# Nanobody substitutions against the regulator YbaQ

The target is YbaQ, a helix-turn-helix transcriptional regulator from Sulfurospirillum diekertiae. All structures and binding effects here are computed, with none measured.

Target sequence: MKMMHREPTHPGVFLEEDYFKPLGLTHEEAAKLLGIDISMLEALLQKELRVSQELAMRLERVFKTEWEFWVNAQRAYDVWRQNQINTNTKV

Starting nanobody: QVQLVESGGGVVQPGRSLRLSCAASGSISGIHLLGWYRQAPGKQRELVASIRYDGSSTNYADSVKGRFTISRDNSKNTMYLQMNSLKPEDTAVYYCYALKIVEDPLGLLSLDDYWGQGTQVTVSS

The two are predicted to dock like this:
Amino acid sequence: MKMMHREPTHPGVFLEEDYFKPLGLTHEEAAKLLGIDISMLEALLQKELRVSQELAMRLERVFKTEWEFWVNAQRAYDVWRQNQINTNTKV
Amino acid sequence: QVQLVESGGGVVQPGRSLRLSCAASGSISGIHLLGWYRQAPGKQRELVASIRYDGSSTNYADSVKGRFTISRDNSKNTMYLQMNSLKPEDTAVYYCYALKIVEDPLGLLSLDDYWGQGTQVTVSS
Repeated sequence: MKMMHREPTHPGVFLEEDYFKPLGLTHEEAAKLLGIDISMLEALLQKELRVSQELAMRLERVFKTEWEFWVNAQRAYDVWRQNQINTNTKV
Repeated sequence: QVQLVESGGGVVQPGRSLRLSCAASGSISGIHLLGWYRQAPGKQRELVASIRYDGSSTNYADSVKGRFTISRDNSKNTMYLQMNSLKPEDTAVYYCYALKIVEDPLGLLSLDDYWGQGTQVTVSS
């Protein structure tokens, strides 16, 4: 019996749990620091937006975690999500 | 720049209490958050507690929730950590922390952090 692949942690979850909460940042404040629309940030936190390289570089500037970390976390999530789509598609 | 000076560390027996203090001075305009981190030998530095400078929210590590209380004296630019029911696993160097939101000449916002020198807390019989 093969083990099911677990959902990898989305970059938005890292942001909320490891940065916003410990640093006491509201979503409005975080969006302002990143220079993005709050609707864009909210979409990322709800796993509805991909971290682009541009967004990853903004995250590095503000939070000092290398842009490669964010891109790699997004890539892992993308691979998992594509697998979910393939298994759920009937055609 | 922001200067942070800790006090109140020491050696105590398990189950006892300590209160840490941190006085902030210098260019304190723009301080967003004050907090305490700790680092035990061989471990990564970890958040213990934080409080927004305006007092609107606090955050605690799960390992200290219910035992530690962070507070701030509005009139003195001083932050406190009340540590009750201390355990041997609380032994660490405790660092006062401040996070400041700064704006560069081009209007870009960023975060600057400031650290105290640390105070040793040792919990042993």

Numbering runs sequentially along each chain, without an antibody scheme. Residues belong to the nanobody unless marked as the target's.

The starting design sits across two stretches of the target, Pro22 to Leu33 and Arg61 to Phe63. Leu33 in CDR1 and Leu99 in CDR3 rest on target Leu23, while framework Leu47 meets target Pro22. His32, Ser50 and Arg52 hydrogen-bond to the target backbone from Pro22 to Gly24, and Arg52 also pairs with target Glu29. In CDR3, Leu108, Leu109 and Leu111 together cover target Lys32, Leu33 and Arg61 to Phe63.

Each design is compared with its parent, the best design up to that point.

## 1. Leu109Lys

Leu109 lies against target Lys32 and Leu33, and its backbone hydrogen-bonds to target Arg61. With lysine, the design ranks far lower than the parent. No reliable complex is predicted, plausibly because a positive charge replaces a hydrophobic contact near two basic target residues.

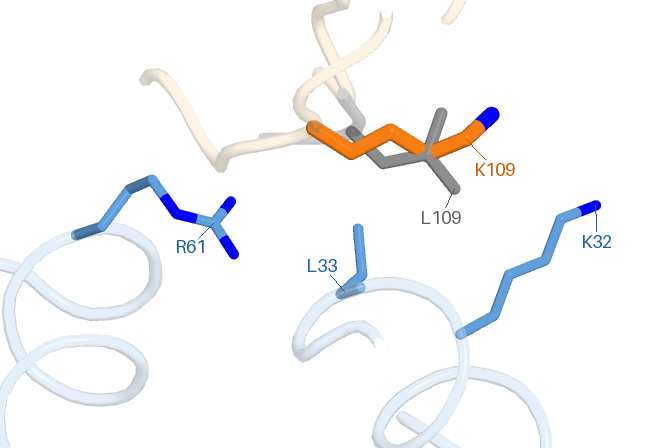
Leu109Lys beside target Lys32, Leu33 and Arg61, with the old side chain in gray, the new one in orange and target residues in blue. Only one of the repeated predictions is pictured each time, with dashes for its possible hydrogen bonds; the text follows the consensus of the predictions, so the two can differ.

## 2. Tyr97Phe and Leu99Arg

In CDR3, Tyr97 only grazes target Leu23, whereas Leu99 rests against it. The pair underperforms heavily in silico, and its placement is uncertain. Arginine seems a poor partner for a leucine, though the loss of the tyrosine hydroxyl may also contribute.

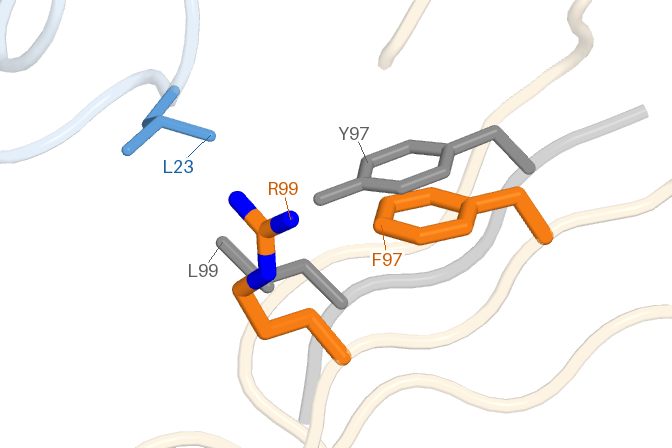
Tyr97Phe and Leu99Arg with target Leu23.

## 3. Leu33Asn and Arg52Leu

The nanobody's Leu33 contacts target Leu23. Arg52 in CDR2 bonds to the backbone of target Gly24 and forms a salt bridge with target Glu29. This design is far inferior by the score, with no dependable binding geometry. Asparagine gives up hydrophobic surface and leucine cannot make arginine's polar bonds, so either could be responsible.

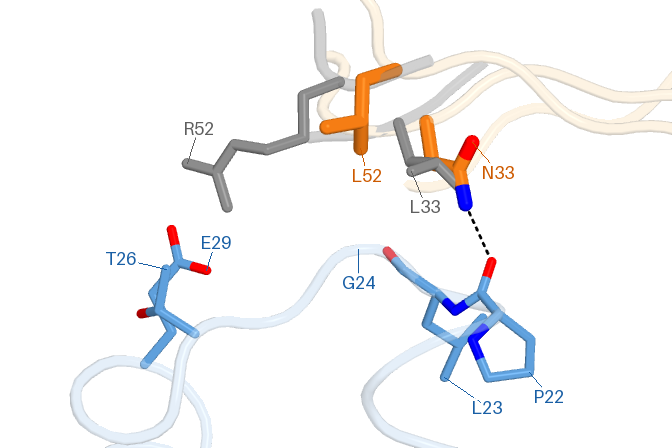
Leu33Asn and Arg52Leu near target Leu23, Gly24 and Glu29.

## 4. Ile101Ser

Ile101 in CDR3 just brushes target Leu33. Serine here ranks much lower, and the model cannot place the nanobody with confidence. So light a contact does not explain the drop; isoleucine may help support the loop.

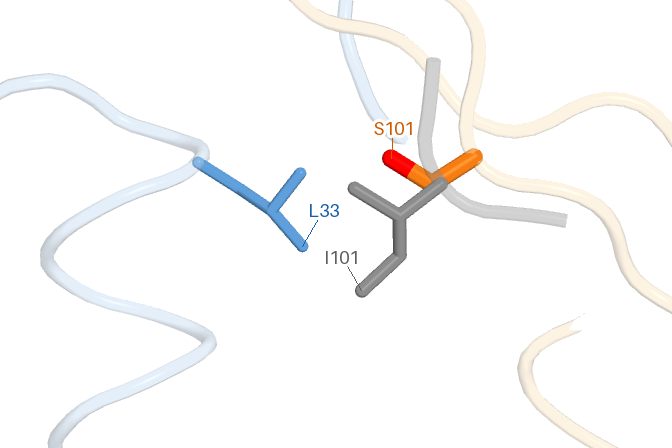
Ile101Ser with target Leu33.

## 5. Leu109Ile and Leu111Ile

Leu109 covers target Lys32 and Leu33, and Leu111 nestles against target Leu33, Val62 and Phe63. The double isomer swap underperforms by a wide margin, leaving no trustworthy pose. Hydrophobicity hardly changes, which suggests that branching nearer the backbone spoils the fit at one or both sites.

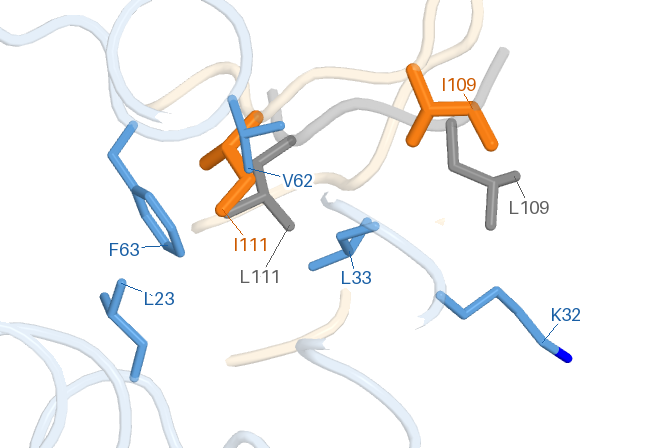
Leu109Ile and Leu111Ile among target Lys32, Leu33, Val62 and Phe63.

## 6. Leu33Ile

The nanobody's Leu33, which leans on target Leu23, now changes alone. By the score, isoleucine is far inferior. No convincing complex emerges, so this position appears sensitive to shape even when the side chain stays hydrophobic.

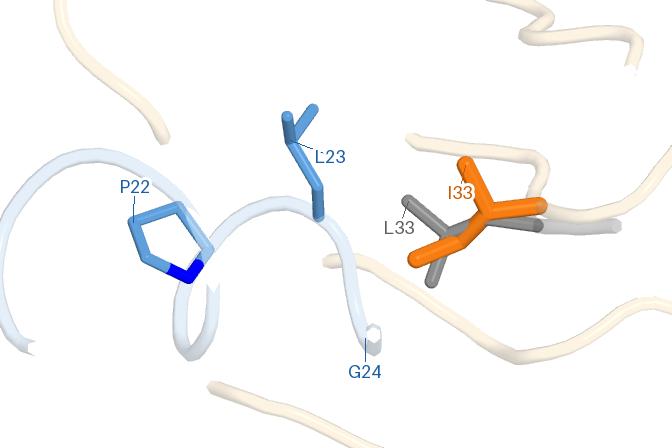
Leu33Ile near target Pro22, Leu23 and Gly24.

## 7. Gly30Asn and Ser57Phe

Neither Gly30 in CDR1 nor Ser57 in CDR2 has a consistent target contact. The design outperforms the parent in silico and replaces it, so both substitutions carry forward.

Phe57 lies over target Pro22, Leu23 and Gly24, while Asn30 still makes no lasting contact. Elsewhere, Ile101 settles onto target Leu33, Leu111 gains a backbone-to-backbone hydrogen bond with target Val62, and Asp112 forms a salt bridge with target Lys64. His32 loses its bond to target Gly24, and Leu47 leaves target Pro22. The ring's added nonpolar contact is a plausible cause, but neither substitution is tested alone.

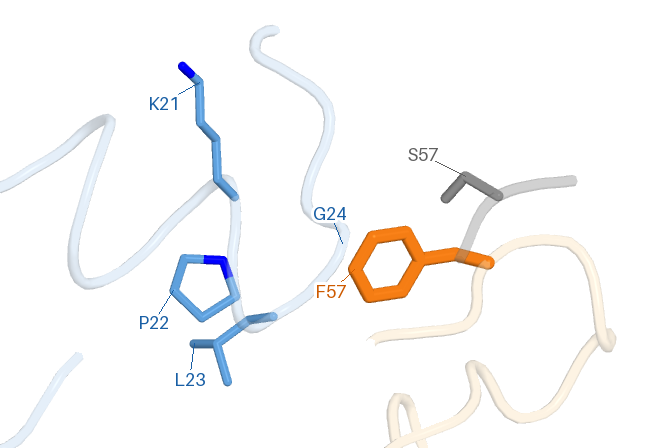
Ser57Phe beside target Lys21, Pro22, Leu23 and Gly24.

## 8. Leu111Trp

Leu111 fits against target Leu33, Val62 and Phe63, with its backbone bonded to target Val62. Tryptophan ranks far below the parent. The pose is unresolved, perhaps because the rigid indole cannot occupy a space that suits leucine.

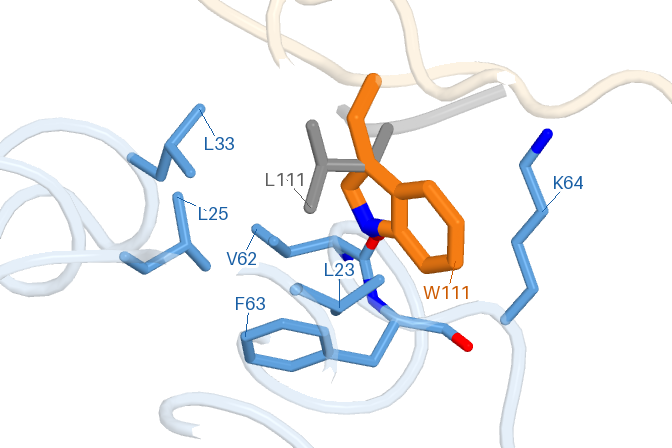
Leu111Trp among target Leu33, Val62, Phe63 and neighboring residues.

## 9. Leu33Arg and Asp112Glu

The nanobody's Leu33 touches target Leu23, and Asp112 in CDR3 pairs with target Lys64. Together the substitutions underperform severely and yield no credible complex. Glutamate keeps the charge, making arginine the likelier cause at a position already sensitive to isoleucine, though the effects are not separated.

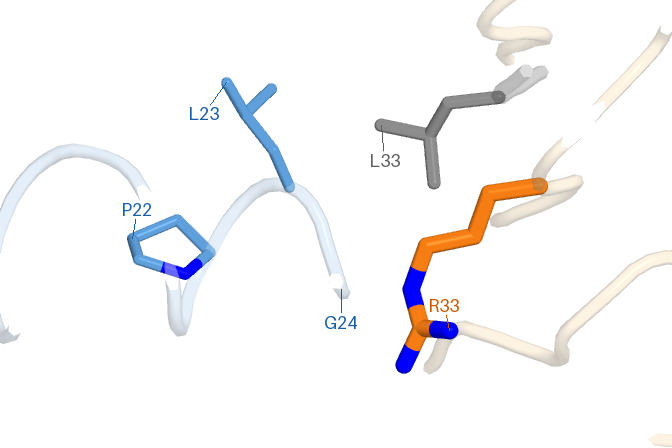
Leu33Arg near target Pro22, Leu23 and Gly24.

## 10. Leu108Asp

Leu108 rests on target Arg61. Aspartate is superior by the score, and this design becomes the parent. Asp108 keeps the contact with that arginine. No salt bridge is seen, but a negative charge probably suits this basic surroundings better than leucine does.

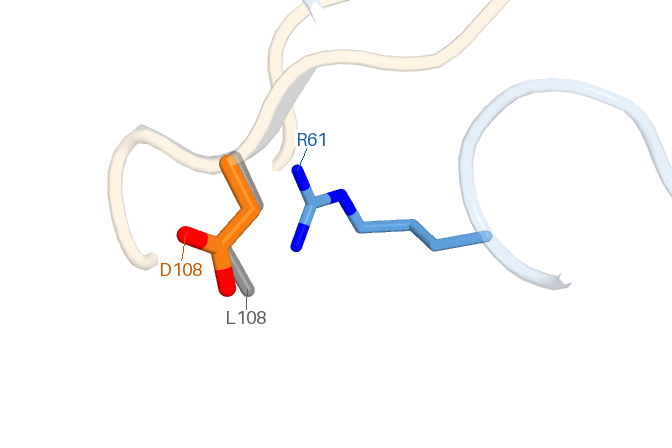
Leu108Asp with target Arg61.

## 11. Leu99Tyr and Leu109Tyr

Leu99 contacts target Leu23, while Leu109 contacts target Lys32, Leu33 and Arg61. The tyrosine pair ranks lower than the parent.

Both retain those contacts, and Tyr99 adds a hydrogen bond to the backbone of target Leu23. Leu47 and Ser50 engage target Pro22, and the Leu111 backbone bonds to target Lys64. However, His32 loses target Leu23 and Leu25, and Phe57 loses target Pro22. The larger rings may shift the nanobody enough to offset the new bonds.

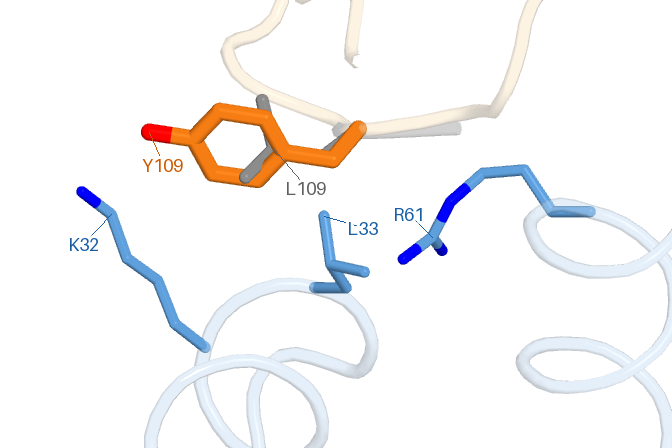
Leu109Tyr beside target Lys32, Leu33 and Arg61.

## 12. Leu111Arg

Leu111 occupies the nonpolar patch of target Leu33, Val62 and Phe63. With arginine, the design is markedly inferior by the score.

Arg111 hydrogen-bonds to the backbone of target Val62 but loses leucine's packing. Phe57, Ile101 and Asp108 also lose contacts, while His32, Leu47 and Ser50 gain some around target Pro22 and Gly24. The polar bonds apparently cannot replace a well-fitted hydrophobic side chain.

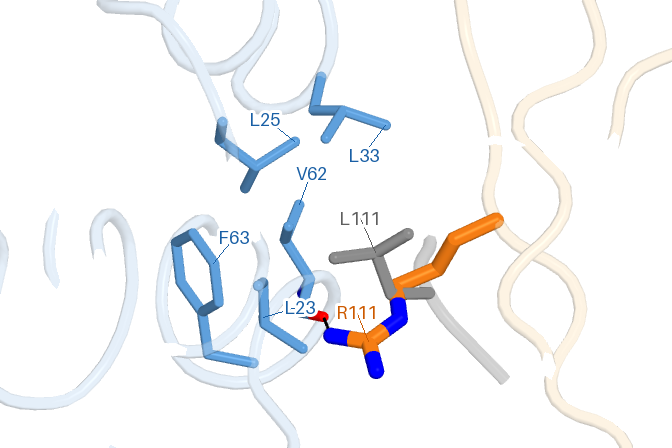
Leu111Arg among target Leu33, Val62, Phe63 and neighboring residues.

## 13. Leu109Phe and Leu111Met

These two leucines share target Leu33, and their backbones bond to target Arg61 and Val62, respectively. In silico, the replacements underperform by a large margin.

Phe109 and Met111 keep the side-chain contacts, and methionine also reaches target Leu23. Yet both backbone bonds disappear, and Asp108 and Ser110 come away from target Arg61. Hydrophobic coverage seems insufficient when the loop sits differently.

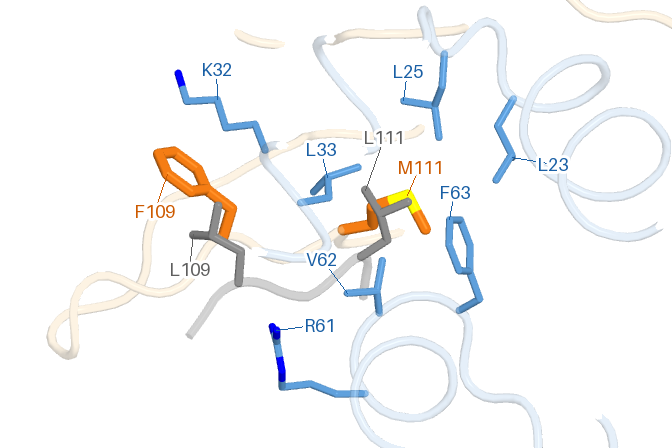
Leu109Phe and Leu111Met near target Leu23, Lys32, Leu33, Arg61, Val62 and Phe63.

## 14. Phe57Leu and Leu111Glu

Phe57 spans target Pro22 to Gly24, and Leu111 meets target Leu33, Val62 and Phe63. This combination ranks far lower, without a reliable pose. Placing a carboxylate on the nonpolar patch is probably costly, and removing the ring may add to the loss.

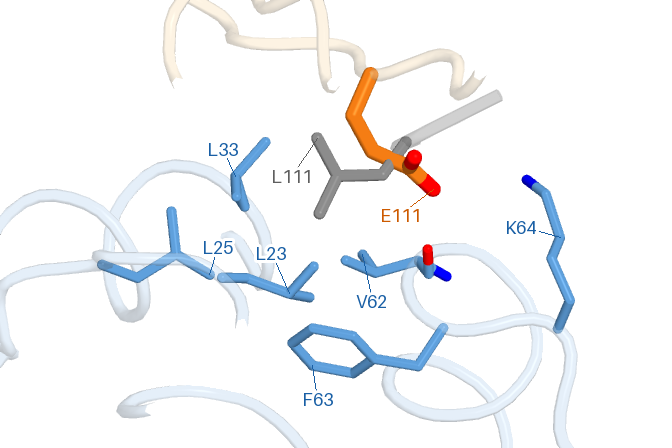
Leu111Glu near target Leu33, Val62, Phe63 and Lys64.

## 15. Asn59His and Asp108Ala

Asn59 in CDR2 skims target Pro22, and Asp108 lies against target Arg61. The design is inferior to the parent by the score.

His59 contacts target Lys21 and Pro22, but Ala108 has no consistent partner. Ser110 also leaves target Arg61, and Phe57 leaves target Pro22. Losing the acidic side chain may outweigh the added contact, although histidine could itself displace Phe57.

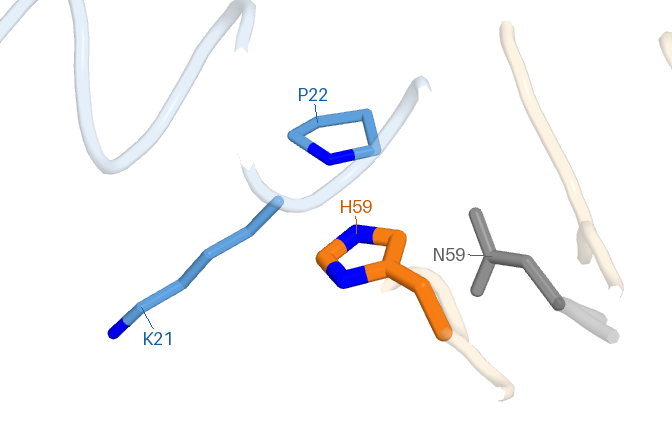
Asn59His beside target Lys21 and Pro22.

## 16. His32Trp

His32 in CDR1 hydrogen-bonds to the backbone of target Leu23 and rests on target Leu25. Tryptophan underperforms the parent in silico.

Trp32 touches both target leucines but lacks the hydrogen bond. Asn59 gains a bond to the backbone of target Pro22, while Leu99 loses target Leu23. The larger ring probably crowds a site where histidine's size and polarity fit better.

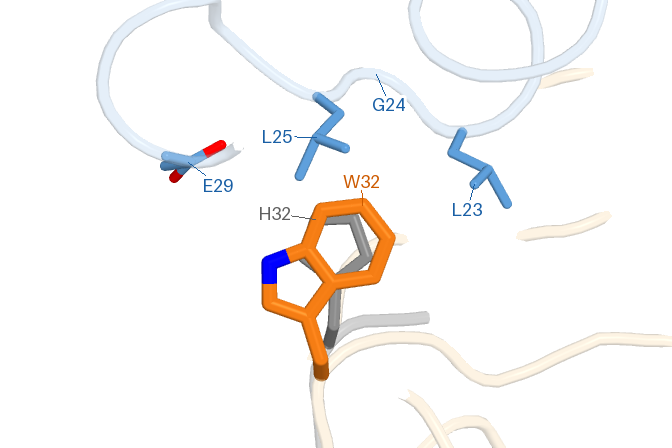
His32Trp near target Leu23, Gly24, Leu25 and Glu29.

## The resulting nanobody

Design 10 is the best overall, carrying Gly30Asn, Ser57Phe and Leu108Asp. It ranks far higher than the starting design, and its predicted interface is moderately confident.

Final sequence: QVQLVESGGGVVQPGRSLRLSCAASGSISNIHLLGWYRQAPGKQRELVASIRYDGSFTNYADSVKGRFTISRDNSKNTMYLQMNSLKPEDTAVYYCYALKIVEDPLGDLSLDDYWGQGTQVTVSS

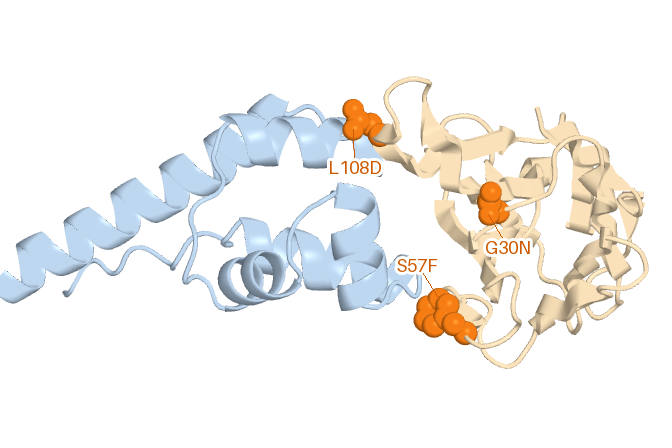
The final complex, with the target in pale blue, the nanobody in pale orange and side chains that differ from the start as orange spheres.

## What this target wants

Around target Pro22 to Leu25, the predictions favor leucines at nanobody positions 33 and 99, histidine at 32, and Phe57, which is assessed only alongside other substitutions. Arg52 borders this patch, bonding to target Gly24 and Glu29.

At target Lys32, Leu33, Val62 and Phe63, they favor Ile101, Leu109 and Leu111, with the CDR3 backbone hydrogen-bonded to target Arg61 and Val62. Acidic residues suit the basic rim, with Asp108 beside target Arg61 and Asp112 paired with target Lys64.

The predictions disfavor charges on the hydrophobic contacts, a small polar residue at 101, and bulky tryptophan at 32 or 111. Even conservative replacements of the central leucines rank poorly, so shape appears to matter as well as hydrophobicity.